# Designing a minibinder against a Bacteroidota isoprenyl synthetase

The site on this isoprenyl synthetase from Bacteroidota posed a problem of mixed chemistry. A stretch of greasy helical surface ran into a cluster of acidic side chains, with arginines close by. A binder had to cover the nonpolar part without stranding charges away from water or a partner.

Target sequence: MHSFDELLEYFENNLKKQKFLHEPEELYAPISYTLELGGKRIRPVLTLMACDIFGGNIENALPQAIAIEMFHNFTLIHDDIMDNAPIRRGRQTVYKKWSSNIAILSGDTLFAYAYQFAQNADKEIVKDILSVFNKTAIEVCEGQHYDLNFET

The starting binder, 92 residues with three helices: SKDKRRKKRRKKRQKKIEDLVLEIAPLMGRDYGMDPEQRKEQIKELRKLMKKFMRVGFIGDDDDDKKKKKKDKFEDFVREVLEMVEEVKKKK

In silico complex, binder last:
Amino acid sequence: MHSFDELLEYFENNLKKQKFLHEPEELYAPISYTLELGGKRIRPVLTLMACDIFGGNIENALPQAIAIEMFHNFTLIHDDIMDNAPIRRGRQTVYKKWSSNIAILSGDTLFAYAYQFAQNADKEIVKDILSVFNKTAIEVCEGQHYDLNFET
Amino acid sequence: SKDKRRKKRRKKRQKKIEDLVLEIAPLMGRDYGMDPEQRKEQIKELRKLMKKFMRVGFIGDDDDDKKKKKKDKFEDFVREVLEMVEEVKKKK
Repeated sequence: MHSFDELLEYFENNLKKQKFLHEPEELYAPISYTLELGGKRIRPVLTLMACDIFGGNIENALPQAIAIEMFHNFTLIHDDIMDNAPIRRGRQTVYKKWSSNIAILSGDTLFAYAYQFAQNADKEIVKDILSVFNKTAIEVCEGQHYDLNFET
Repeated sequence: SKDKRRKKRRKKRQKKIEDLVLEIAPLMGRDYGMDPEQRKEQIKELRKLMKKFMRVGFIGDDDDDKKKKKKDKFEDFVREVLEMVEEVKKKK
């Protein structure tokens, strides 16, 4: 059984391997910026831990752990636009550092990448995984729309 | 004025992301050699423990807490899960 620190180190080392050095740079730099901003990483570590507890190979859960973290950061990018938040964890938000349009597009791109990772699972469970991701994504979007209507 | 309400709604939205973990994580932790009924029971108990763990302090983008406090709570959670797994193995 791995410790929290071991799972965290494993996750962060593998997240760093996800290079977003693609063109156009203005689209992908905000993704790297957001993922490097850090965080507690509790959500991906819990995902790896569940695999580890049942004697599975944590390498098999890594794509879903990355997907969950990417999805989480996607919601933060868009939340900061909607909240007009200039700062997050001591740094400029994506929409302030780049623009609102760039933050929208970078968030959309990160959302799509989250699904690329989510689908990397055994065929016996991939449909269940995608169903959970889809339900969550719909509920998050519904909640964000609800927040927008209250501000008008 | 609106900052407190906005922060509260953001925390509710982040709870939906934590629910994603609660639904995905047990699927990743399947025991391939385990009896299907025993696996169902273990997944149900794991979800209960994860919900209990999530309630005690891992909500959204709040970074006020120290990493040491969260590490201690995570290790308590791991211990409880290991005890649950051992109890299920002994009964079955």

All structures and effects on binding described here came from computational prediction, not laboratory tests. Each mutant was made from, and compared with, the best design so far, called the reference. Edits always refer to binder residues.

1. Leu27 to Ile, Gln42 to Ile, Val78 to Ile and Leu82 to Ile together brought a predicted gain in affinity. On helix 1, residue 27 had touched only target Asp128 and now also reached Ile125 and Ile129. Residue 42, on helix 2, gave target Phe54 a nonpolar neighbor in place of an amide. On helix 3, residue 78 moved from target Met1 to Met49, while residue 82 took up Met1. Better hydrophobic coverage was a plausible cause, though no edit could be credited alone. This mutant became the reference.

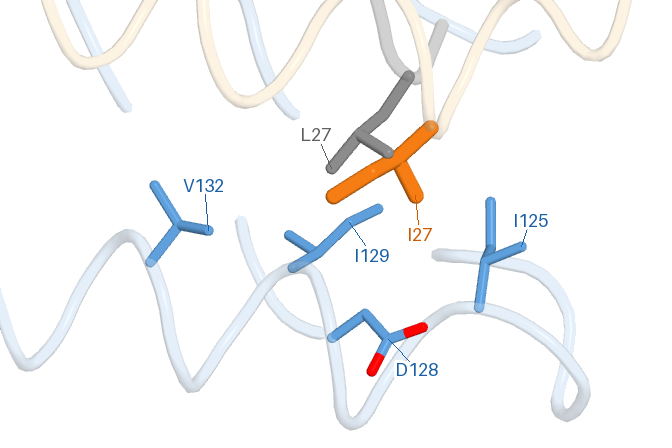
Leu27 to Ile beside target Ile125, Asp128, Ile129 and Val132, with the old side chain gray, the new one orange and target residues blue. In every panel, a dashed line is a polar contact in that particular model; the description keeps to bonds found in a majority of the models.

2. With Ile78 to Val, mutant and reference were predicted to bind about equally. The smaller side chain still met target Met49 and also touched Phe4. This reversal suggested that the extra carbon at position 78 had contributed little to the earlier gain. The reference kept Ile78.

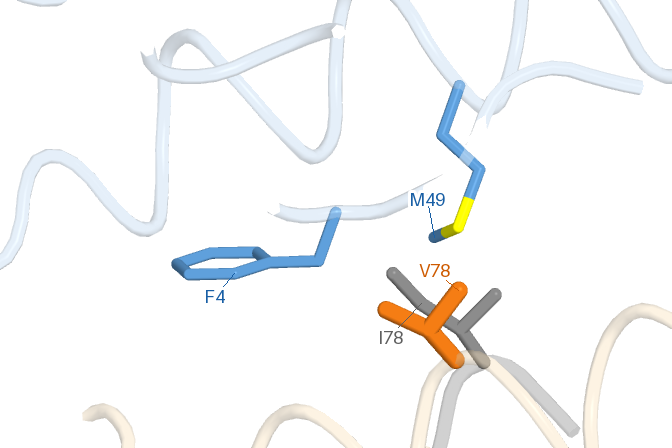
Ile78 to Val near target Phe4 and Met49.

3. Ile17 to Lys likely left complex formation unaffected in the model. The helix 1 isoleucine had rested against target Phe71. Lysine kept that contact and added hydrogen bonds to target His72 and Thr75, but binder Gln14 lost its bonds to the same residues. Trading one polar partner for another may have brought no net benefit. The edit was not kept.

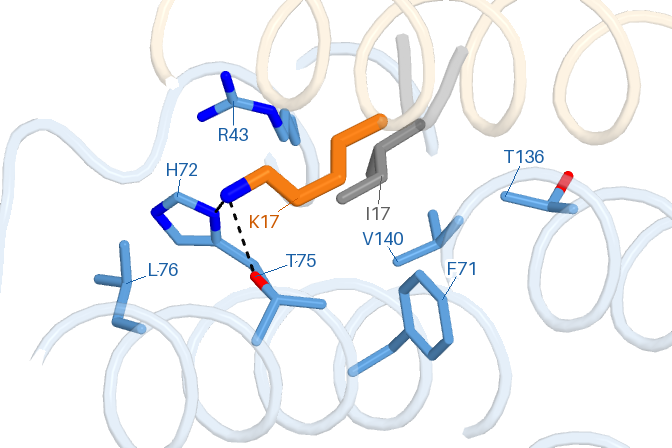
Ile17 to Lys among target residues including Phe71, His72 and Thr75.

4. For Ala25 to Ile, the predicted outcome was a gain of affinity. Both side chains, on helix 1, contacted target Ala50 and Phe54, so the larger one probably filled the same nonpolar space more completely. Nearby, binder Tyr32 picked up target Cys51. The reference now carried Ile25.

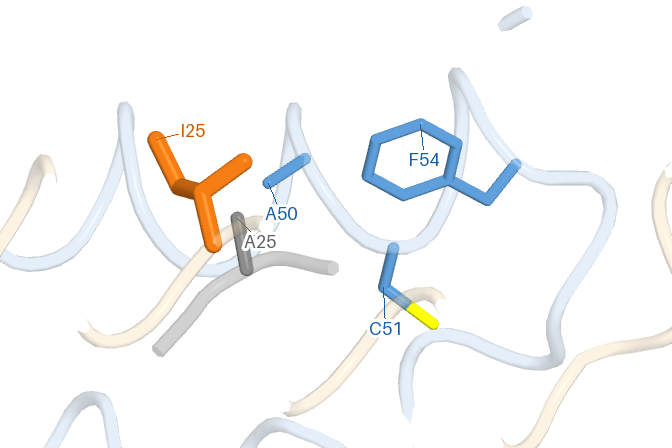
Ala25 to Ile beside target Ala50, Cys51 and Phe54.

5. After Phe74 to Val and Glu75 to Lys, the binder was expected to gain affinity over the reference. On helix 3, valine retained target Phe4 and Ile42 but gave up the ring's contacts with Val45 and Leu46. Glu75 had sat close to target Asp5, acid against acid, whereas lysine formed a salt bridge with it and touched Phe4. Turning repulsion into attraction was an appealing explanation, but the edits were never separated. Both were carried forward.

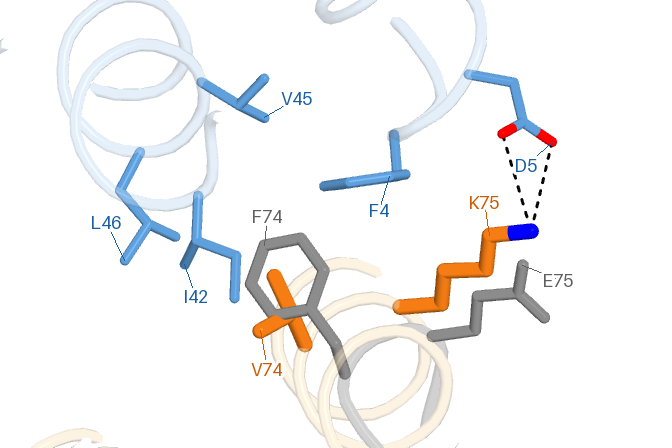
Phe74 to Val and Glu75 to Lys near target Phe4, Asp5, Ile42, Val45 and Leu46.

6. Arg79 to Asp did not appreciably alter predicted binding. Neither side chain at this helix 3 position made a lasting contact with the target, which probably explained why even a charge reversal went unnoticed. Arg79 stayed.

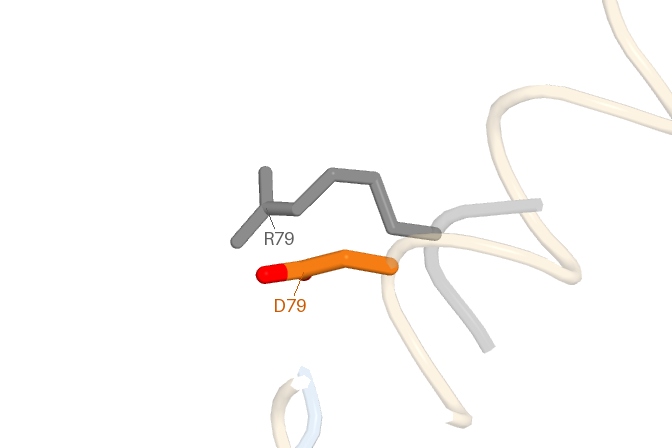
Arg79 to Asp, with no target residue close enough to draw.

7. Asp31 to Gln and Val81 to Phe were flagged for a large predicted affinity gain. Asp31, at the end of helix 1, had been near the like charge of target Glu124. Neutral glutamine removed that conflict, hydrogen bonded to target Asp122 and lay against Ile125. On helix 3, phenylalanine met the same target residues as valine, Met49 and Ile53, with a broader face. Charge relief and fuller packing could both have helped. This mutant became the reference.

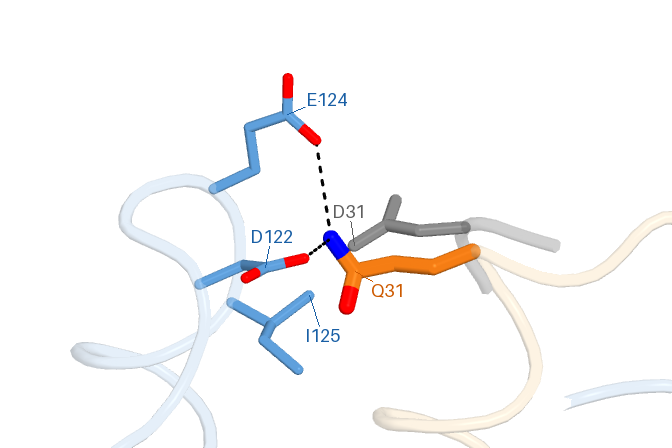
Asp31 to Gln beside target Asp122, Glu124 and Ile125.

8. The Arg39 to Ala mutant was computed to bind more weakly than the reference. From helix 2, arginine had lain against target Phe54, which alanine no longer reached. Binder Ile42 also lost target Ile53. Arginine can cover an aromatic ring with its long chain and flat tip, and that cover apparently mattered. Arg39 was retained.

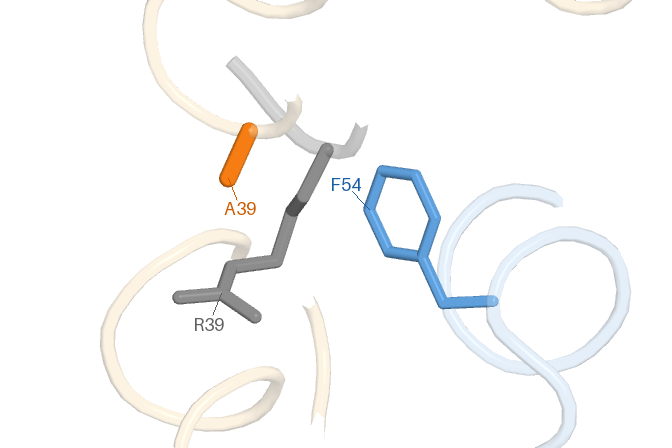
Arg39 to Ala near target Phe54.

9. Ile17 to Thr and Ile24 to Thr left modelled complex formation about as favorable as before. Thr17 stayed against target Phe71 and hydrogen bonded to Arg43 and His72. Further along helix 1, residue 24 exchanged target Ile129, Val132 and Phe133 for Gln64 and Ile68. New polar interactions, including salt bridges from binder Arg13, may have offset the lost hydrophobic contact. Neither edit was kept.

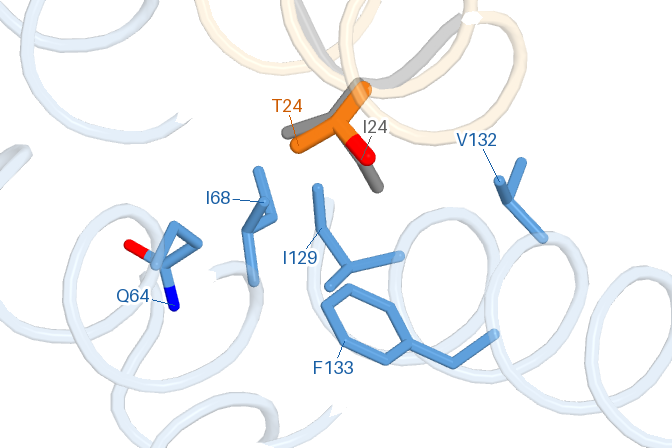
Ile24 to Thr among target Gln64, Ile68, Ile129, Val132 and Phe133.

10. For Ile17 to Ala, Glu23 to Tyr, Gln31 to Met and Phe81 to Leu, the prediction was a large loss of affinity. Ala17 lost touch with target Arg43 and Phe71. Tyr23 remained on target Val132 but gave up the salt bridge to Lys135. Met31 stayed near target Asp122 without the hydrogen bond, and Leu81 offered a smaller surface to target Met49 and Ile53. Each edit removed something potentially useful, so the blame could not be assigned. The reference stood.

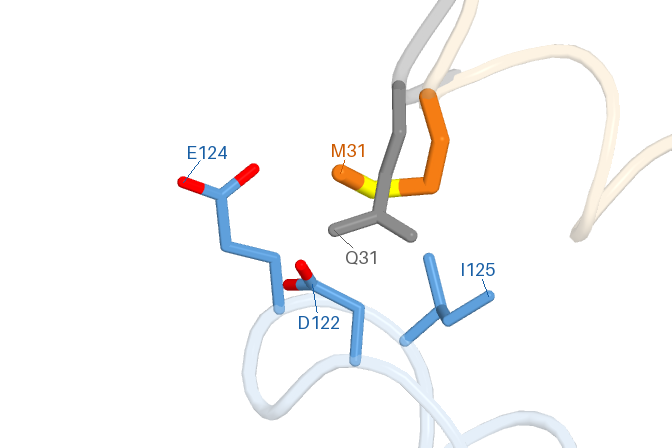
Gln31 to Met beside target Asp122, Glu124 and Ile125.

11. After Ile17 to Thr and Gly29 to Val, predicted affinity fell far below the reference. Thr17 again hydrogen bonded to target Arg43 and His72. Gly29, late in helix 1, had only grazed target Phe54, and valine now pressed against it. Elsewhere, binder Glu23 lost its salt bridge to target Lys135. Since Thr17 had been tolerated in mutant 9, suspicion fell on Val29, which may have crowded a tight spot. Both edits were discarded.

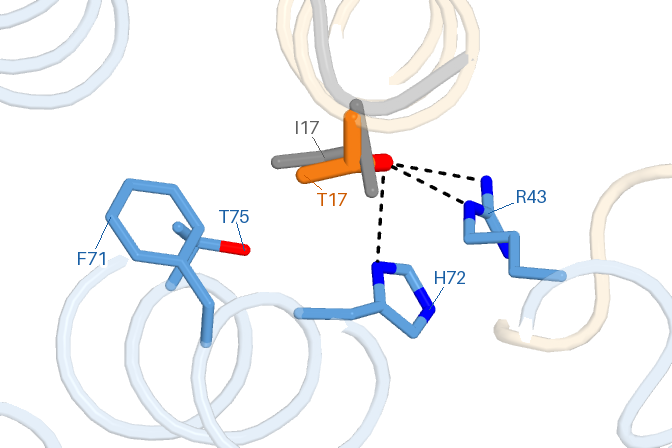
Ile17 to Thr near target Arg43, Phe71, His72 and Thr75.

12. In this binder, Arg5 to Pro and Leu46 to Arg sharply reduced predicted binding. Residue 5 lost target Phe150, and residue 46, on helix 2, lost the target's own Leu46. Proline can disturb a helix, and a charged arginine is a poor substitute in a leucine-to-leucine contact, so either could have been responsible. Neither was adopted.

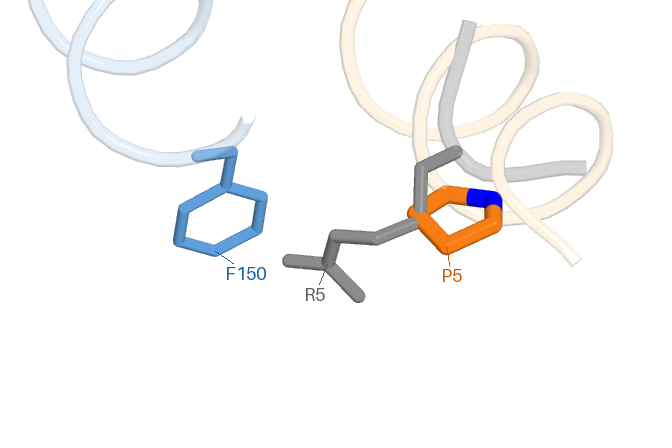
Arg5 to Pro near target Phe150.

13. Tyr32 to Leu and Phe58 to Tyr were flagged as making little difference to predicted affinity. In the loop after helix 1, leucine kept target Phe54 and Gly56 but lost Cys51. Tyr58, on helix 2, kept target Ile42 and added a backbone hydrogen bond with Lys40. The changes were either minor or cancelled out, and the reference was unchanged.

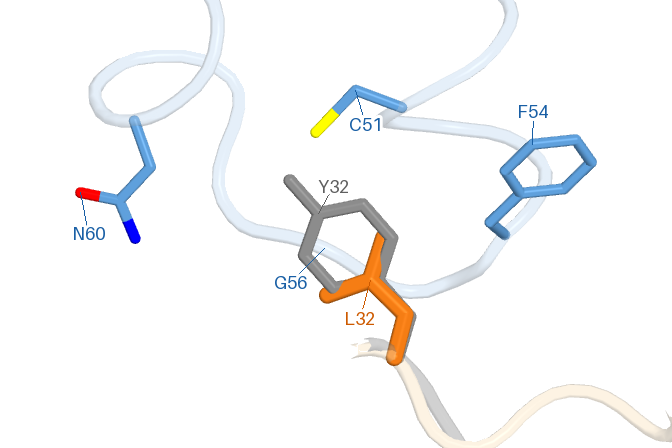
Tyr32 to Leu beside target Cys51, Phe54, Gly56 and Asn60.

14. The mutant with Gly29 to Leu and Ile82 to Thr was predicted to bind more weakly than the reference. Leu29 gained contact with target Phe54, but binder Ile25 and Arg39 lost theirs. Thr82 left target Met1 and only brushed Ile53. As in mutant 11, bulk at position 29 seemed unwelcome, although the polar residue at 82 could also have contributed. Both were dropped.

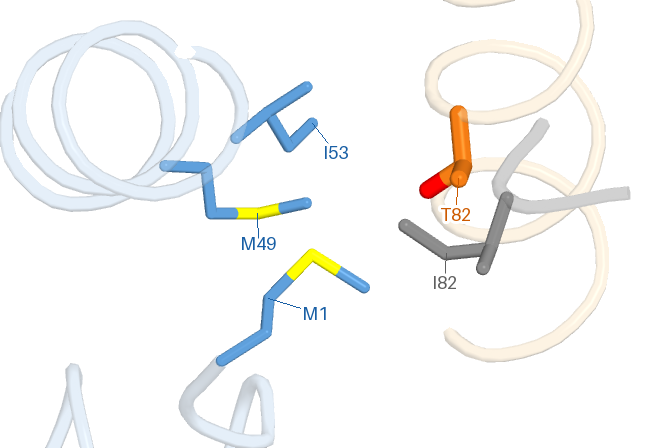
Ile82 to Thr near target Met1, Met49 and Ile53.

15. Arg6 to Asn and Phe81 to Val strongly disfavored complex formation in the model. Asn6, near the start of helix 1, still touched target Asp83 but could not form arginine's salt bridge. Val81 kept target Met49 and Ile53 with a much smaller side chain. The binder thus appeared to give up both a charge pair and nonpolar coverage. The reference stayed.

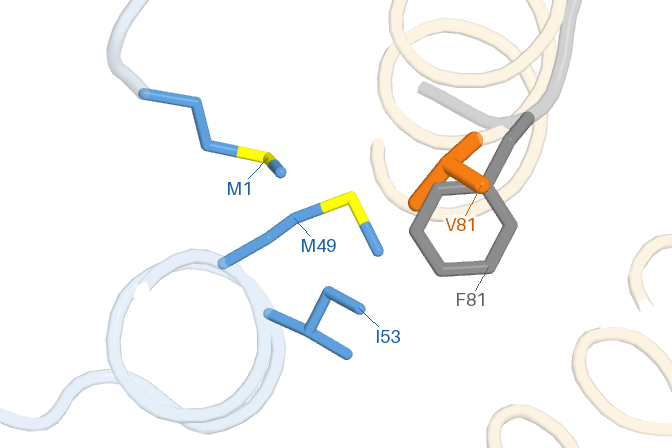
Phe81 to Val near target Met1, Met49 and Ile53, with the old binder laid onto the new pose.

16. For Ile43 to Thr and Phe81 to Val, the computed outcome was a loss of affinity. Ile43, on helix 2, had sat against target Phe54, which threonine scarcely reached. Val81 again retained target Met49 and Ile53. Every mutant that shrank Phe81 had lost ground, suggesting that size mattered there, though each carried other edits too. This pair was not kept.

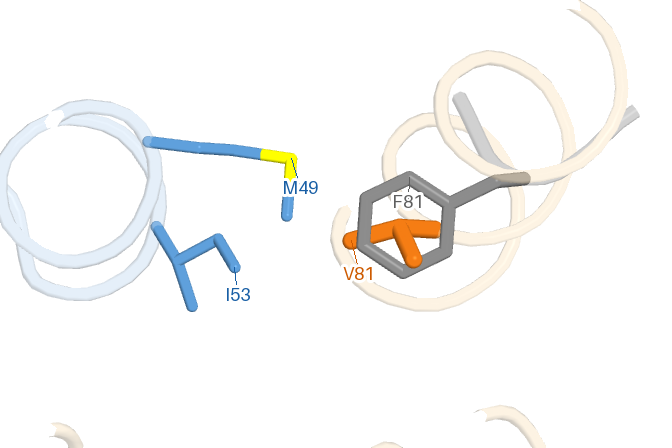
Phe81 to Val beside target Met49 and Ile53.

17. After Asp61 to Glu, predicted affinity stayed on a par with the reference. This loop aspartate had no persistent target contact, and the longer glutamate only skimmed target Lys40, Leu76 and Arg88, probably too lightly to matter. Asp61 remained.

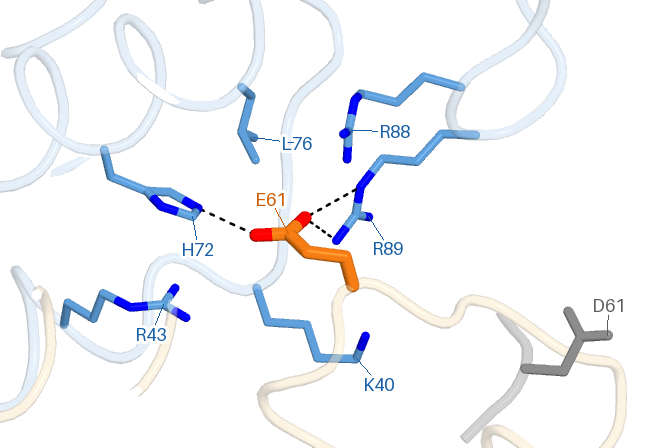
Asp61 to Glu near target residues including Lys40, Leu76 and Arg88, with the old binder laid onto the new pose.

The best design overall was mutant 7, which combined its own edits with those of mutants 1, 4 and 5. It was predicted to bind far better than the starting binder, and its interface was modelled with confidence.

Final sequence: SKDKRRKKRRKKRQKKIEDLVLEIIPIMGRQYGMDPEQRKEIIKELRKLMKKFMRVGFIGDDDDDKKKKKKDKVKDFIREFIEMVEEVKKKK

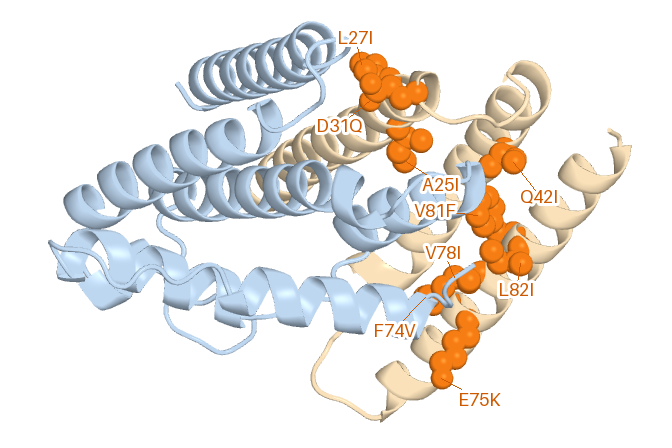
The whole final complex, with the target pale blue, the binder pale orange and side chains that differ from the start as orange spheres.

The predictions favored close nonpolar coverage of the target's Met49, Ala50, Ile53 and Phe54. The binder supplied it with Ile25, the long side chain of Arg39, Ile42, Ile43 and a large aromatic residue at 81. Of these, only positions 25 and 39 were tested alone. Binder Leu20, Ile24 and Ile27 covered the neighboring surface around target Ile129, Val132 and Phe133, while binder Leu46 met target Leu46.

Around the target's acids, the predictions favored basic or neutral polar partners: binder Arg6 and its neighboring arginines at target Asp79, Asp80 and Asp83, lysine at 75 facing Asp5, and glutamine at 31 by Asp122 and Glu124. Position 17 tolerated lysine, 78 valine, 79 aspartate and 61 glutamate, without predicted benefit. The features to avoid, mostly inferred from combined edits, were acids facing acids, bulk in place of Gly29, smaller side chains at 39, 43 or 81, and the pairing of proline at 5 with arginine at 46.